User: The target is a DUF3885 domain-containing protein from Microbacterium, possibly a single domain of it: MKEMATTDRFAGGFDAPSADDDLATLTARWQALWARSEPTADGLRRAYPDRWVRFHTFPDGRRLADSSQDRWEVRRRQREVLTQIAGRSSTLVAIAEDWDERDGAAGWSAEALPCRRAWRKGRSGDIEGMAIPSFFWVDSSLGLQRRELLLDLAAAGTAHLLIAPPDLSALYAPYDGGIDTFMLEPSRRKAVREHFKGWLSARPDGL

The starting design is a 70-residue minibinder: DKEREKKQKKALKDMKKLARKVRKLAKENDVEIDGSTKENTPEAKRKRKLRRGFRKALHPGYHALLRALN

Co-folded model of the target and the binder:
């Protein structure tokens, strides 16, 4: 929808209720389908392990590609999995996790998602599992060029986000070593897992 | 291989030490990581700035390696 005085003017409203638009719909869908978790990959994996599948973007769980060949393979795997998760949806939603609540403030998502809107305040865990505040921003009209930028940032370890079709039937969480996926329907999870089984972890815990 | 696992274990140990130092420093400065301060006094503004820095230092988005260990 159109912005008001500035592109991100009302993103300063983490304390303001989300009114009557796409964010209210997103909130209702999240509550219906994913309520046990914050919108983070780590939280979702712990709350919904039966909906979760992790795919690696490079063998052996390697992180951060350093060659053109590695970067091409990471991008290829990211795109192929995203295609399956997006299904028939022409429009995707990005839900960005950031450490700063201020609109226009420093944070990876301010520049990467200039049309983002403040959605909800939540929590993440630090390296020791201790809670820290997190701030979730939404861009509900993710274009193709923006998708490529976000995938590159995730592979670089910079971006922390979910990408999803608007109905939240599946969630896609890319990171520097792979992709966490979450699917509502068990048969869909099984099919996608089988389709990309060569990219699964060799670990018993799937990480 | 084993060399890669050893580097990852050391990185994890180092990041845990950093997180403990950051939280200790926050406590020493009377800054609650989970807190909120809306006053406009100079001291309140200074504490908000410190809190944002501490949150950034602890946040998984700043420490990409932390996600690799989950």
């Amino acid at each position: 929808m159109k912005e008001m005085a500035t592109t991100d003017r009302f993103a300063g409203g983490f304390d303001a209720p989300s009114a009557d638009d796409d964010l209210a719909t997103l909130t209702a869908r999240w509550q219906a389908l994913w309520a046990r978790s914050e919108p983070t990959a780590d939280g979702l994996r712990r709350a919904y392990p039966d909906r979760w599948v992790r795919f690696h973007t490079f063998p052996d769980g390697r992180r951060l590609a350093d060659s053109s060949q590695d970067r091409w393979e990471v991008r290829r795997r990211q795109r192929e999995v995203l295609t399956q998760i997006a299904g028939r949806s022409s429009t995707l939603v990005a839900i960005a996790e950031d450490w700063d609540e201020r609109d226009g403030a420093a944070g990876w998502s301010a520049e990467a998602l200039p049309c983002r809107r403040a959605w909800r305040k939540g929590r993440s865990g630090d390296i020791e599992g201790m809670a820290i505040p997190s701030f979730f921003w939404v861009d509900s009209s993710l274009g193709l060029q923006r998708r490529e930028l976000l995938l590159d940032l995730a592979a670089a370890g910079t971006a922390h986000l979910l990408i999803a079709p608007p109905d939240l039937s599946a969630l896609y969480a890319p990171y520097d070593g792979g992709i966490d996926t979450f699917m509502l329907e068990p048969s869909r999870r099984k099919a996608v897992r089988e389709h990309f089984k060569g990219w699964l972890s060799a670990r018993p815990d799937g990480l | 291989d084993k060399e890669r696992e050893k580097k990852q274990k050391k990185a994890l140990k180092d990041m845990k030490k950093l997180a403990r130092k950051v939280r200790k420093l926050a406590k020493e400065n009377d800054v609650e990581i989970d807190g909120s301060t809306k006053e406009n006094t100079p001291e309140a503004k200074r504490k908000r700035k410190l809190r944002r820095g501490f949150r950034k230092a602890l946040h998984p988005g700043y420490h990409a390696l932390l996600r690799a260990l989950n």

How does it sit on the target?

Expert: All structures and outcomes here are computational predictions, not measurements. The binder's first helix rests Leu12, Met15 and Lys16 against target Ile127, while its Arg20 and Arg23 form salt bridges with target Glu128 and Asp126. After a loop, the second helix sets Lys56 and His59 against target Trp99, and Leu58 against target Ile132.

User: What does Asp34Ala do in the first trial?

Expert: It underperforms in silico against the parent, meaning the best design so far. Asp34, in the binder's loop, forms a salt bridge with target Arg123. Alanine cannot pair with that charge, a plausible cost, though the variant has no reliable pose to inspect.

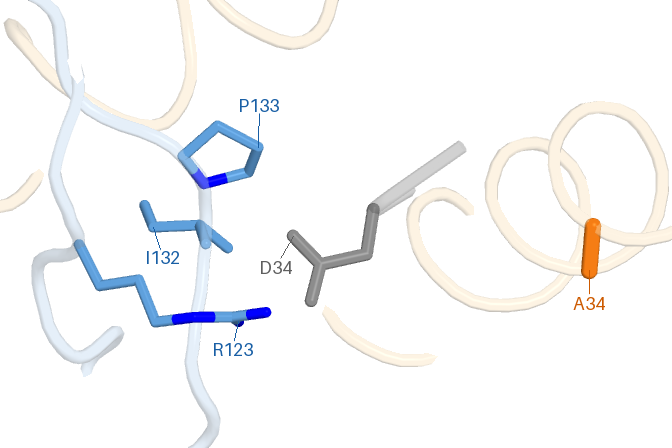
Asp34Ala near target Arg123, Ile132 and Pro133, with the old side chain gray, the new one orange and target residues blue. Only one of the repeated predictions is pictured each time, with dashes for its possible hydrogen bonds; the description keeps to bonds found in a majority of the models.

User: And Lys16Pro?

Expert: The calculation disfavors it. The lysine lies against target Ile127 and Glu128, whereas the variant cannot be placed with confidence. Proline probably sacrifices that packing and may distort the first helix.

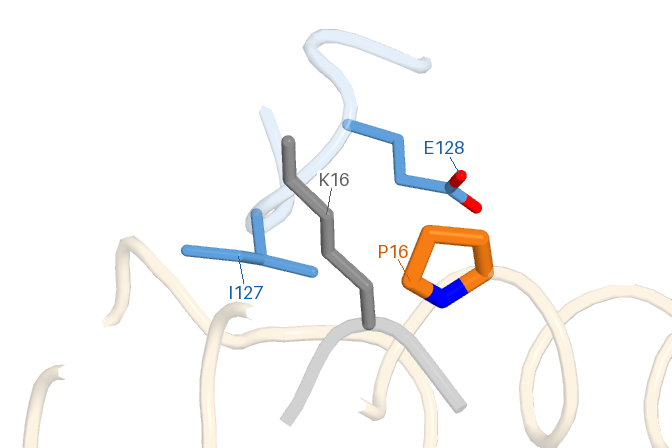
Lys16Pro beside target Ile127 and Glu128.

User: What about Arg20Tyr?

Expert: It is far superior by the score and becomes the parent. Arg20 pairs with target Glu128, yet Tyr20 makes no lasting target contact, and the binder shifts. Its Leu12 now meets target Glu128 and its Met15 meets target Met130, while its Arg4 approaches the like-charged target Arg203. Binder Lys16 trades its earlier packing for a salt bridge with target Glu128 and contact with Met130, and binder Arg23 loses its bridge to target Asp126. The gain may come from this repositioning.

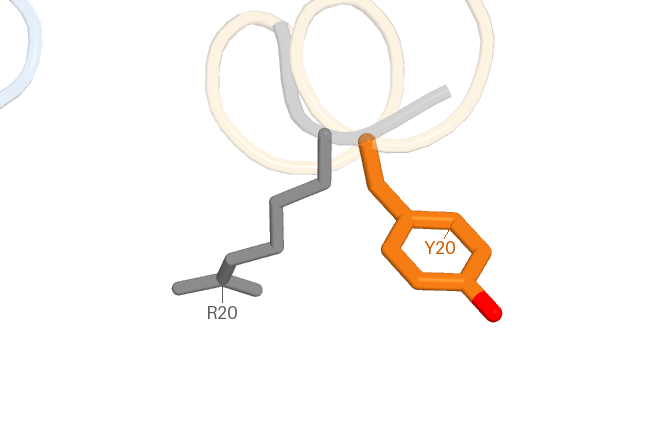
Arg20Tyr, with no target residue near enough to be drawn.

User: How does Lys16Trp fare on this parent?

Expert: It underperforms badly in silico. Tryptophan cannot reproduce the lysine's salt bridge with target Glu128, and its bulk might fit poorly beside target Met130. No dependable pose is available to confirm either idea.

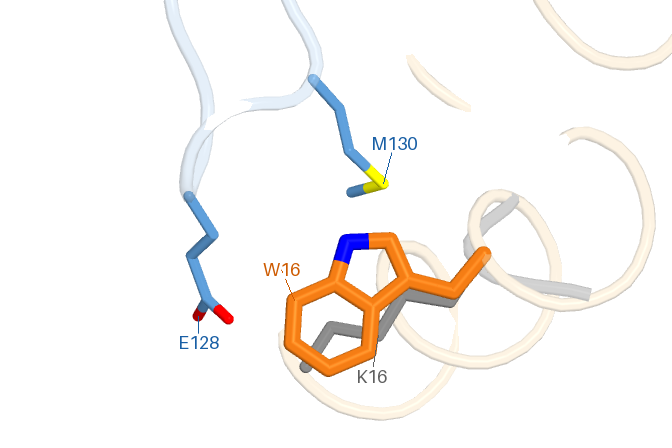
Lys16Trp beside target Glu128 and Met130.

User: And Asp1Trp, at the binder's amino terminus?

Expert: It is far inferior by the score. Asp1 only grazes target Arg203, and tryptophan finds no steady partner. Elsewhere, binder Leu66 gains packing against target Ile127, and binder Arg67 a backbone hydrogen bond to target Arg63. These contacts do not explain the loss.

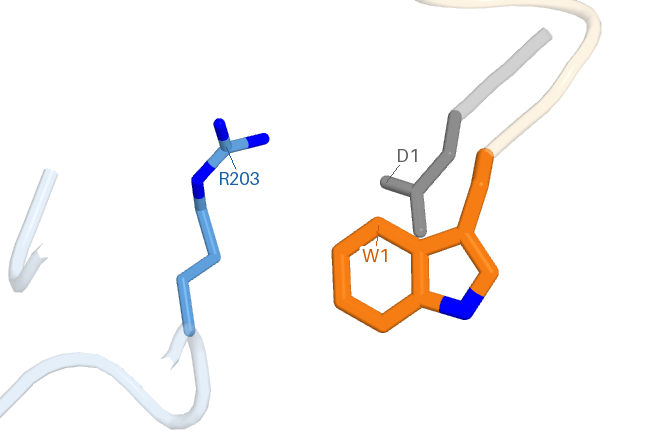
Asp1Trp near target Arg203.

User: What happens with Lys16Ile?

Expert: The calculation strongly disfavors it, and its placement is uncertain. Isoleucine could in principle pack against target Met130, but offers target Glu128 no charge. All three replacements for this lysine remove its positive charge, suggesting that the charge matters.

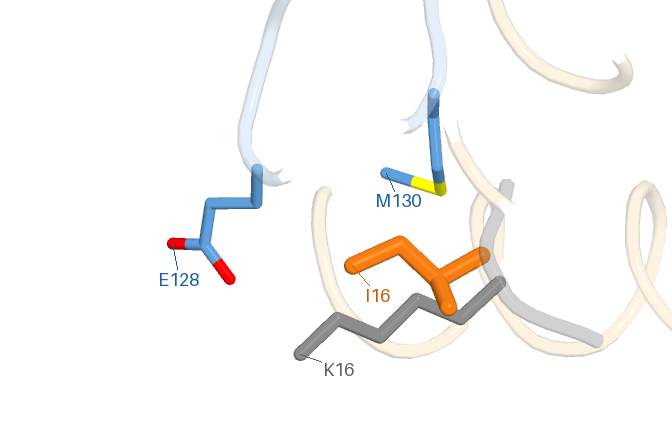
Lys16Ile with target Glu128 and Met130.

User: What about Arg55Lys?

Expert: This substitution is far inferior by the score. Arg55, on the second helix, bridges to target Glu101 and lies against target Phe135. The variant yields no trustworthy pose. Since lysine keeps the charge, arginine's reach or flat guanidinium group may be what this site needs.

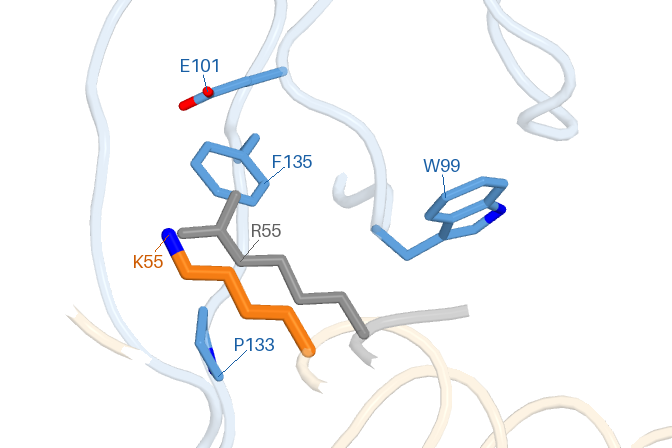
Arg55Lys among target Trp99, Glu101, Pro133 and Phe135.

User: And the same exchange on the first helix, Arg23Lys?

Expert: It outperforms the parent in silico and is carried forward. Arg23 only brushes target Ala131, whereas lysine hydrogen-bonds to the backbone of target Glu128 and packs against Met130. Binder Met15, Lys16 and Leu58 gain packing with target Ile127, Glu128 and Met130, respectively. Meanwhile, binder Leu12 leaves target Glu128, and binder Met15 and Lys16 leave target Met130. The slimmer side chain seems to fit this stretch better.

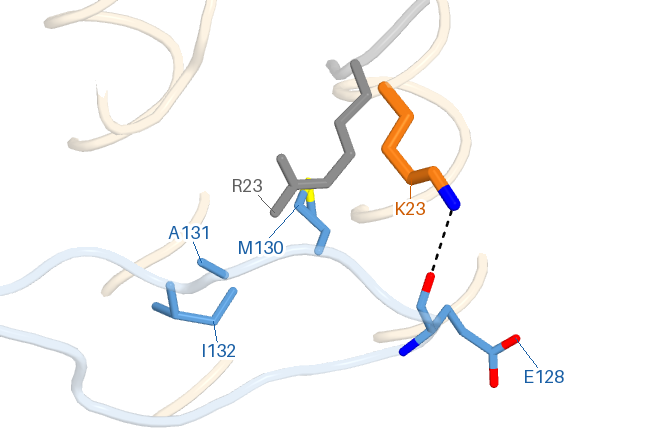
Arg23Lys near target Glu128, Met130, Ala131 and Ile132.

User: How does Arg67Met do?

Expert: It underperforms by a wide margin in silico. Arg67, late in the second helix, sits near the like-charged target Arg63 but packs against target Asp176 and forms a salt bridge with it. Losing that pairing may outweigh any relief from repulsion, although the variant cannot be reliably positioned.

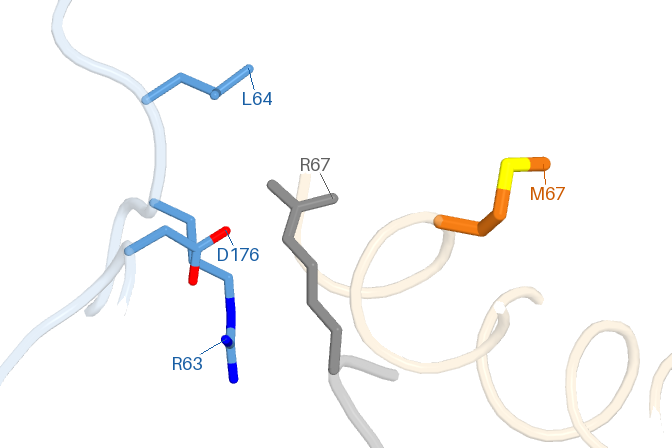
Arg67Met near target Arg63, Leu64 and Asp176.

User: What does Asn70Asp do at the carboxyl terminus?

Expert: The calculation disfavors it. Asn70 hydrogen-bonds to target Asp42 and Arg45, and through its backbone to target Arg54 and Arg63. Aspartate instead makes a salt bridge with target Arg54 and a backbone hydrogen bond to target Arg203. The neutral amide, which both donates and accepts hydrogen bonds, probably suits this patch of mixed charges better.

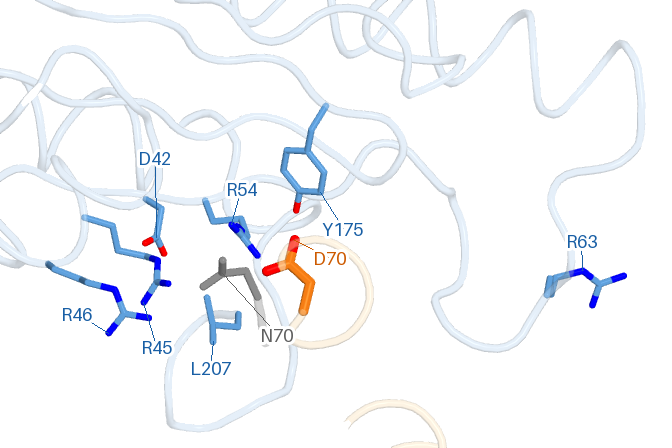
Asn70Asp among target Asp42, Arg45, Arg54 and Arg63.

User: And His59Phe?

Expert: It is superior by the score and joins the parent. On the second helix, histidine packs against target Glu97, Asp98 and Trp99 and hydrogen-bonds to target Ser124 and Ser134. Phenylalanine gives up those bonds, keeps the packing and adds target His160. The larger, nonpolar ring apparently fills the site well enough to compensate.

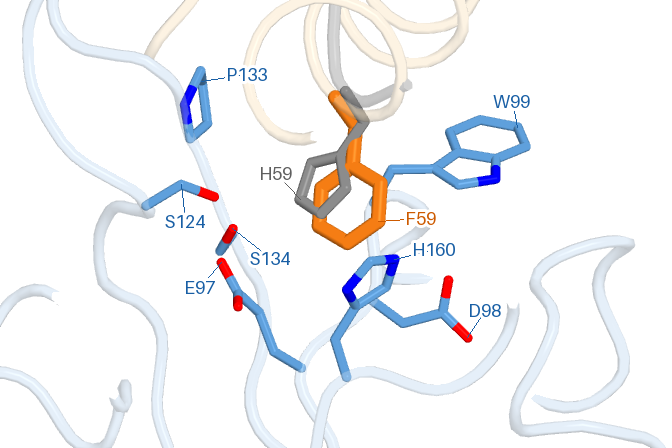
His59Phe among target Glu97, Asp98, Trp99 and His160.

User: What about Asp34Pro?

Expert: It is heavily disfavored by the calculation. In this parent, Asp34 rests against target Pro133, and its backbone hydrogen-bonds to target Lys121. Proline may bend the loop out of that arrangement, but the variant's pose is too uncertain to tell.

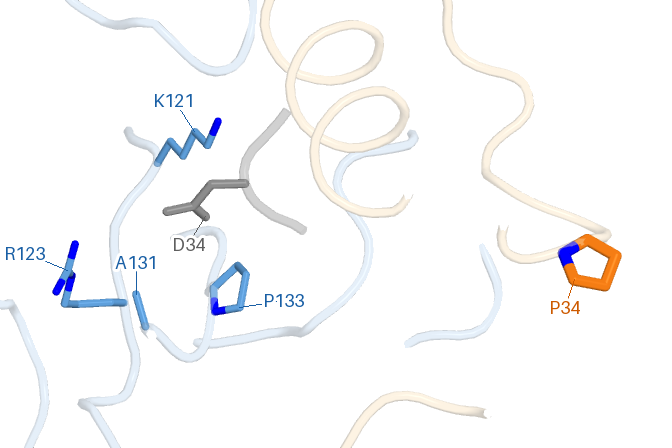
Asp34Pro near target Lys121, Arg123 and Pro133.

User: How does Val22Ser fare?

Expert: By the score it is far inferior, with no convincing pose. Valine's faint contact with target Met130 hardly explains that. A small polar serine might weaken the first helix or its packing within the binder.

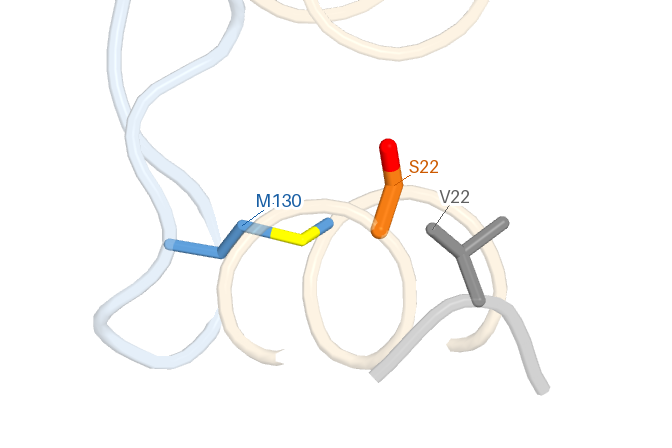
Val22Ser beside target Met130.

User: And Glu43Asp?

Expert: It is about level by the score, so the parent stays. Neither side chain at this second-helix position holds a steady contact with the target, which fits the lack of effect.

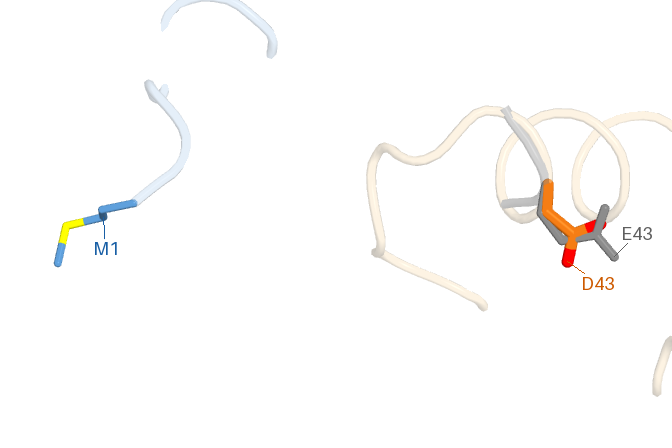
Glu43Asp with target Met1.

User: What does Arg67Leu do?

Expert: It underperforms the parent in silico. Leucine packs against target Tyr175 in place of the salt bridge to target Asp176. Binder Arg55 also gains contact with target Pro133, and binder Tyr62 a hydrogen bond to the backbone of target Ser124. As with methionine, a nonpolar side chain seems unable to replace the charge pair.

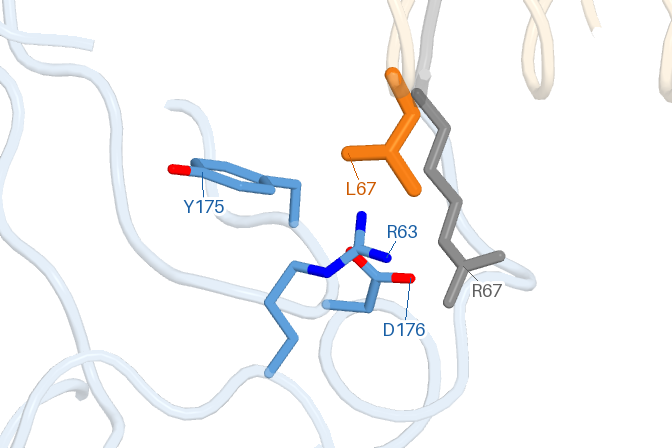
Arg67Leu near target Arg63, Tyr175 and Asp176.

User: Which design is best overall?

Expert: The one carrying Arg20Tyr, Arg23Lys and His59Phe far outperforms the start in silico, and its interface is predicted with confidence: DKEREKKQKKALKDMKKLAYKVKKLAKENDVEIDGSTKENTPEAKRKRKLRRGFRKALFPGYHALLRALN

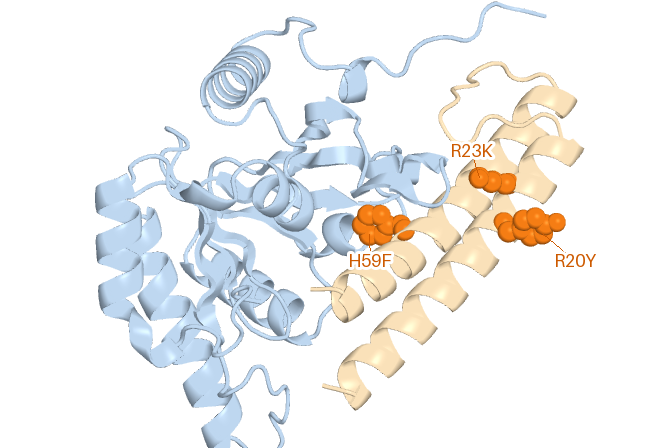
The final complex, with the target pale blue, the binder pale orange and the side chains changed by Arg20Tyr, Arg23Lys and His59Phe as orange spheres.

User: What does this target want from a binder?

Expert: The predictions favor nonpolar packing surrounded by specific polar pairs. Binder Phe59 lies against target Trp99 and His160, while binder Met15, Leu58 and Tyr62, none varied here, cover target Ile127, Met130 and Ile132.

Around them, the favored binder residues are Lys16 for target Glu128, Lys23 for that residue's backbone, Arg55 for target Glu101, Arg67 for target Asp176, and a neutral Asn70 for target Asp42 and Arg45. Tyrosine is preferred over arginine at binder position 20, perhaps through its effect on the pose.

The calculations argue against uncharged replacements at binder positions 16 and 67, alanine or proline at 34, aspartate at 70, serine at 22 and tryptophan at 1. They also distinguish the two basic side chains, favoring lysine at 23 but arginine at 55.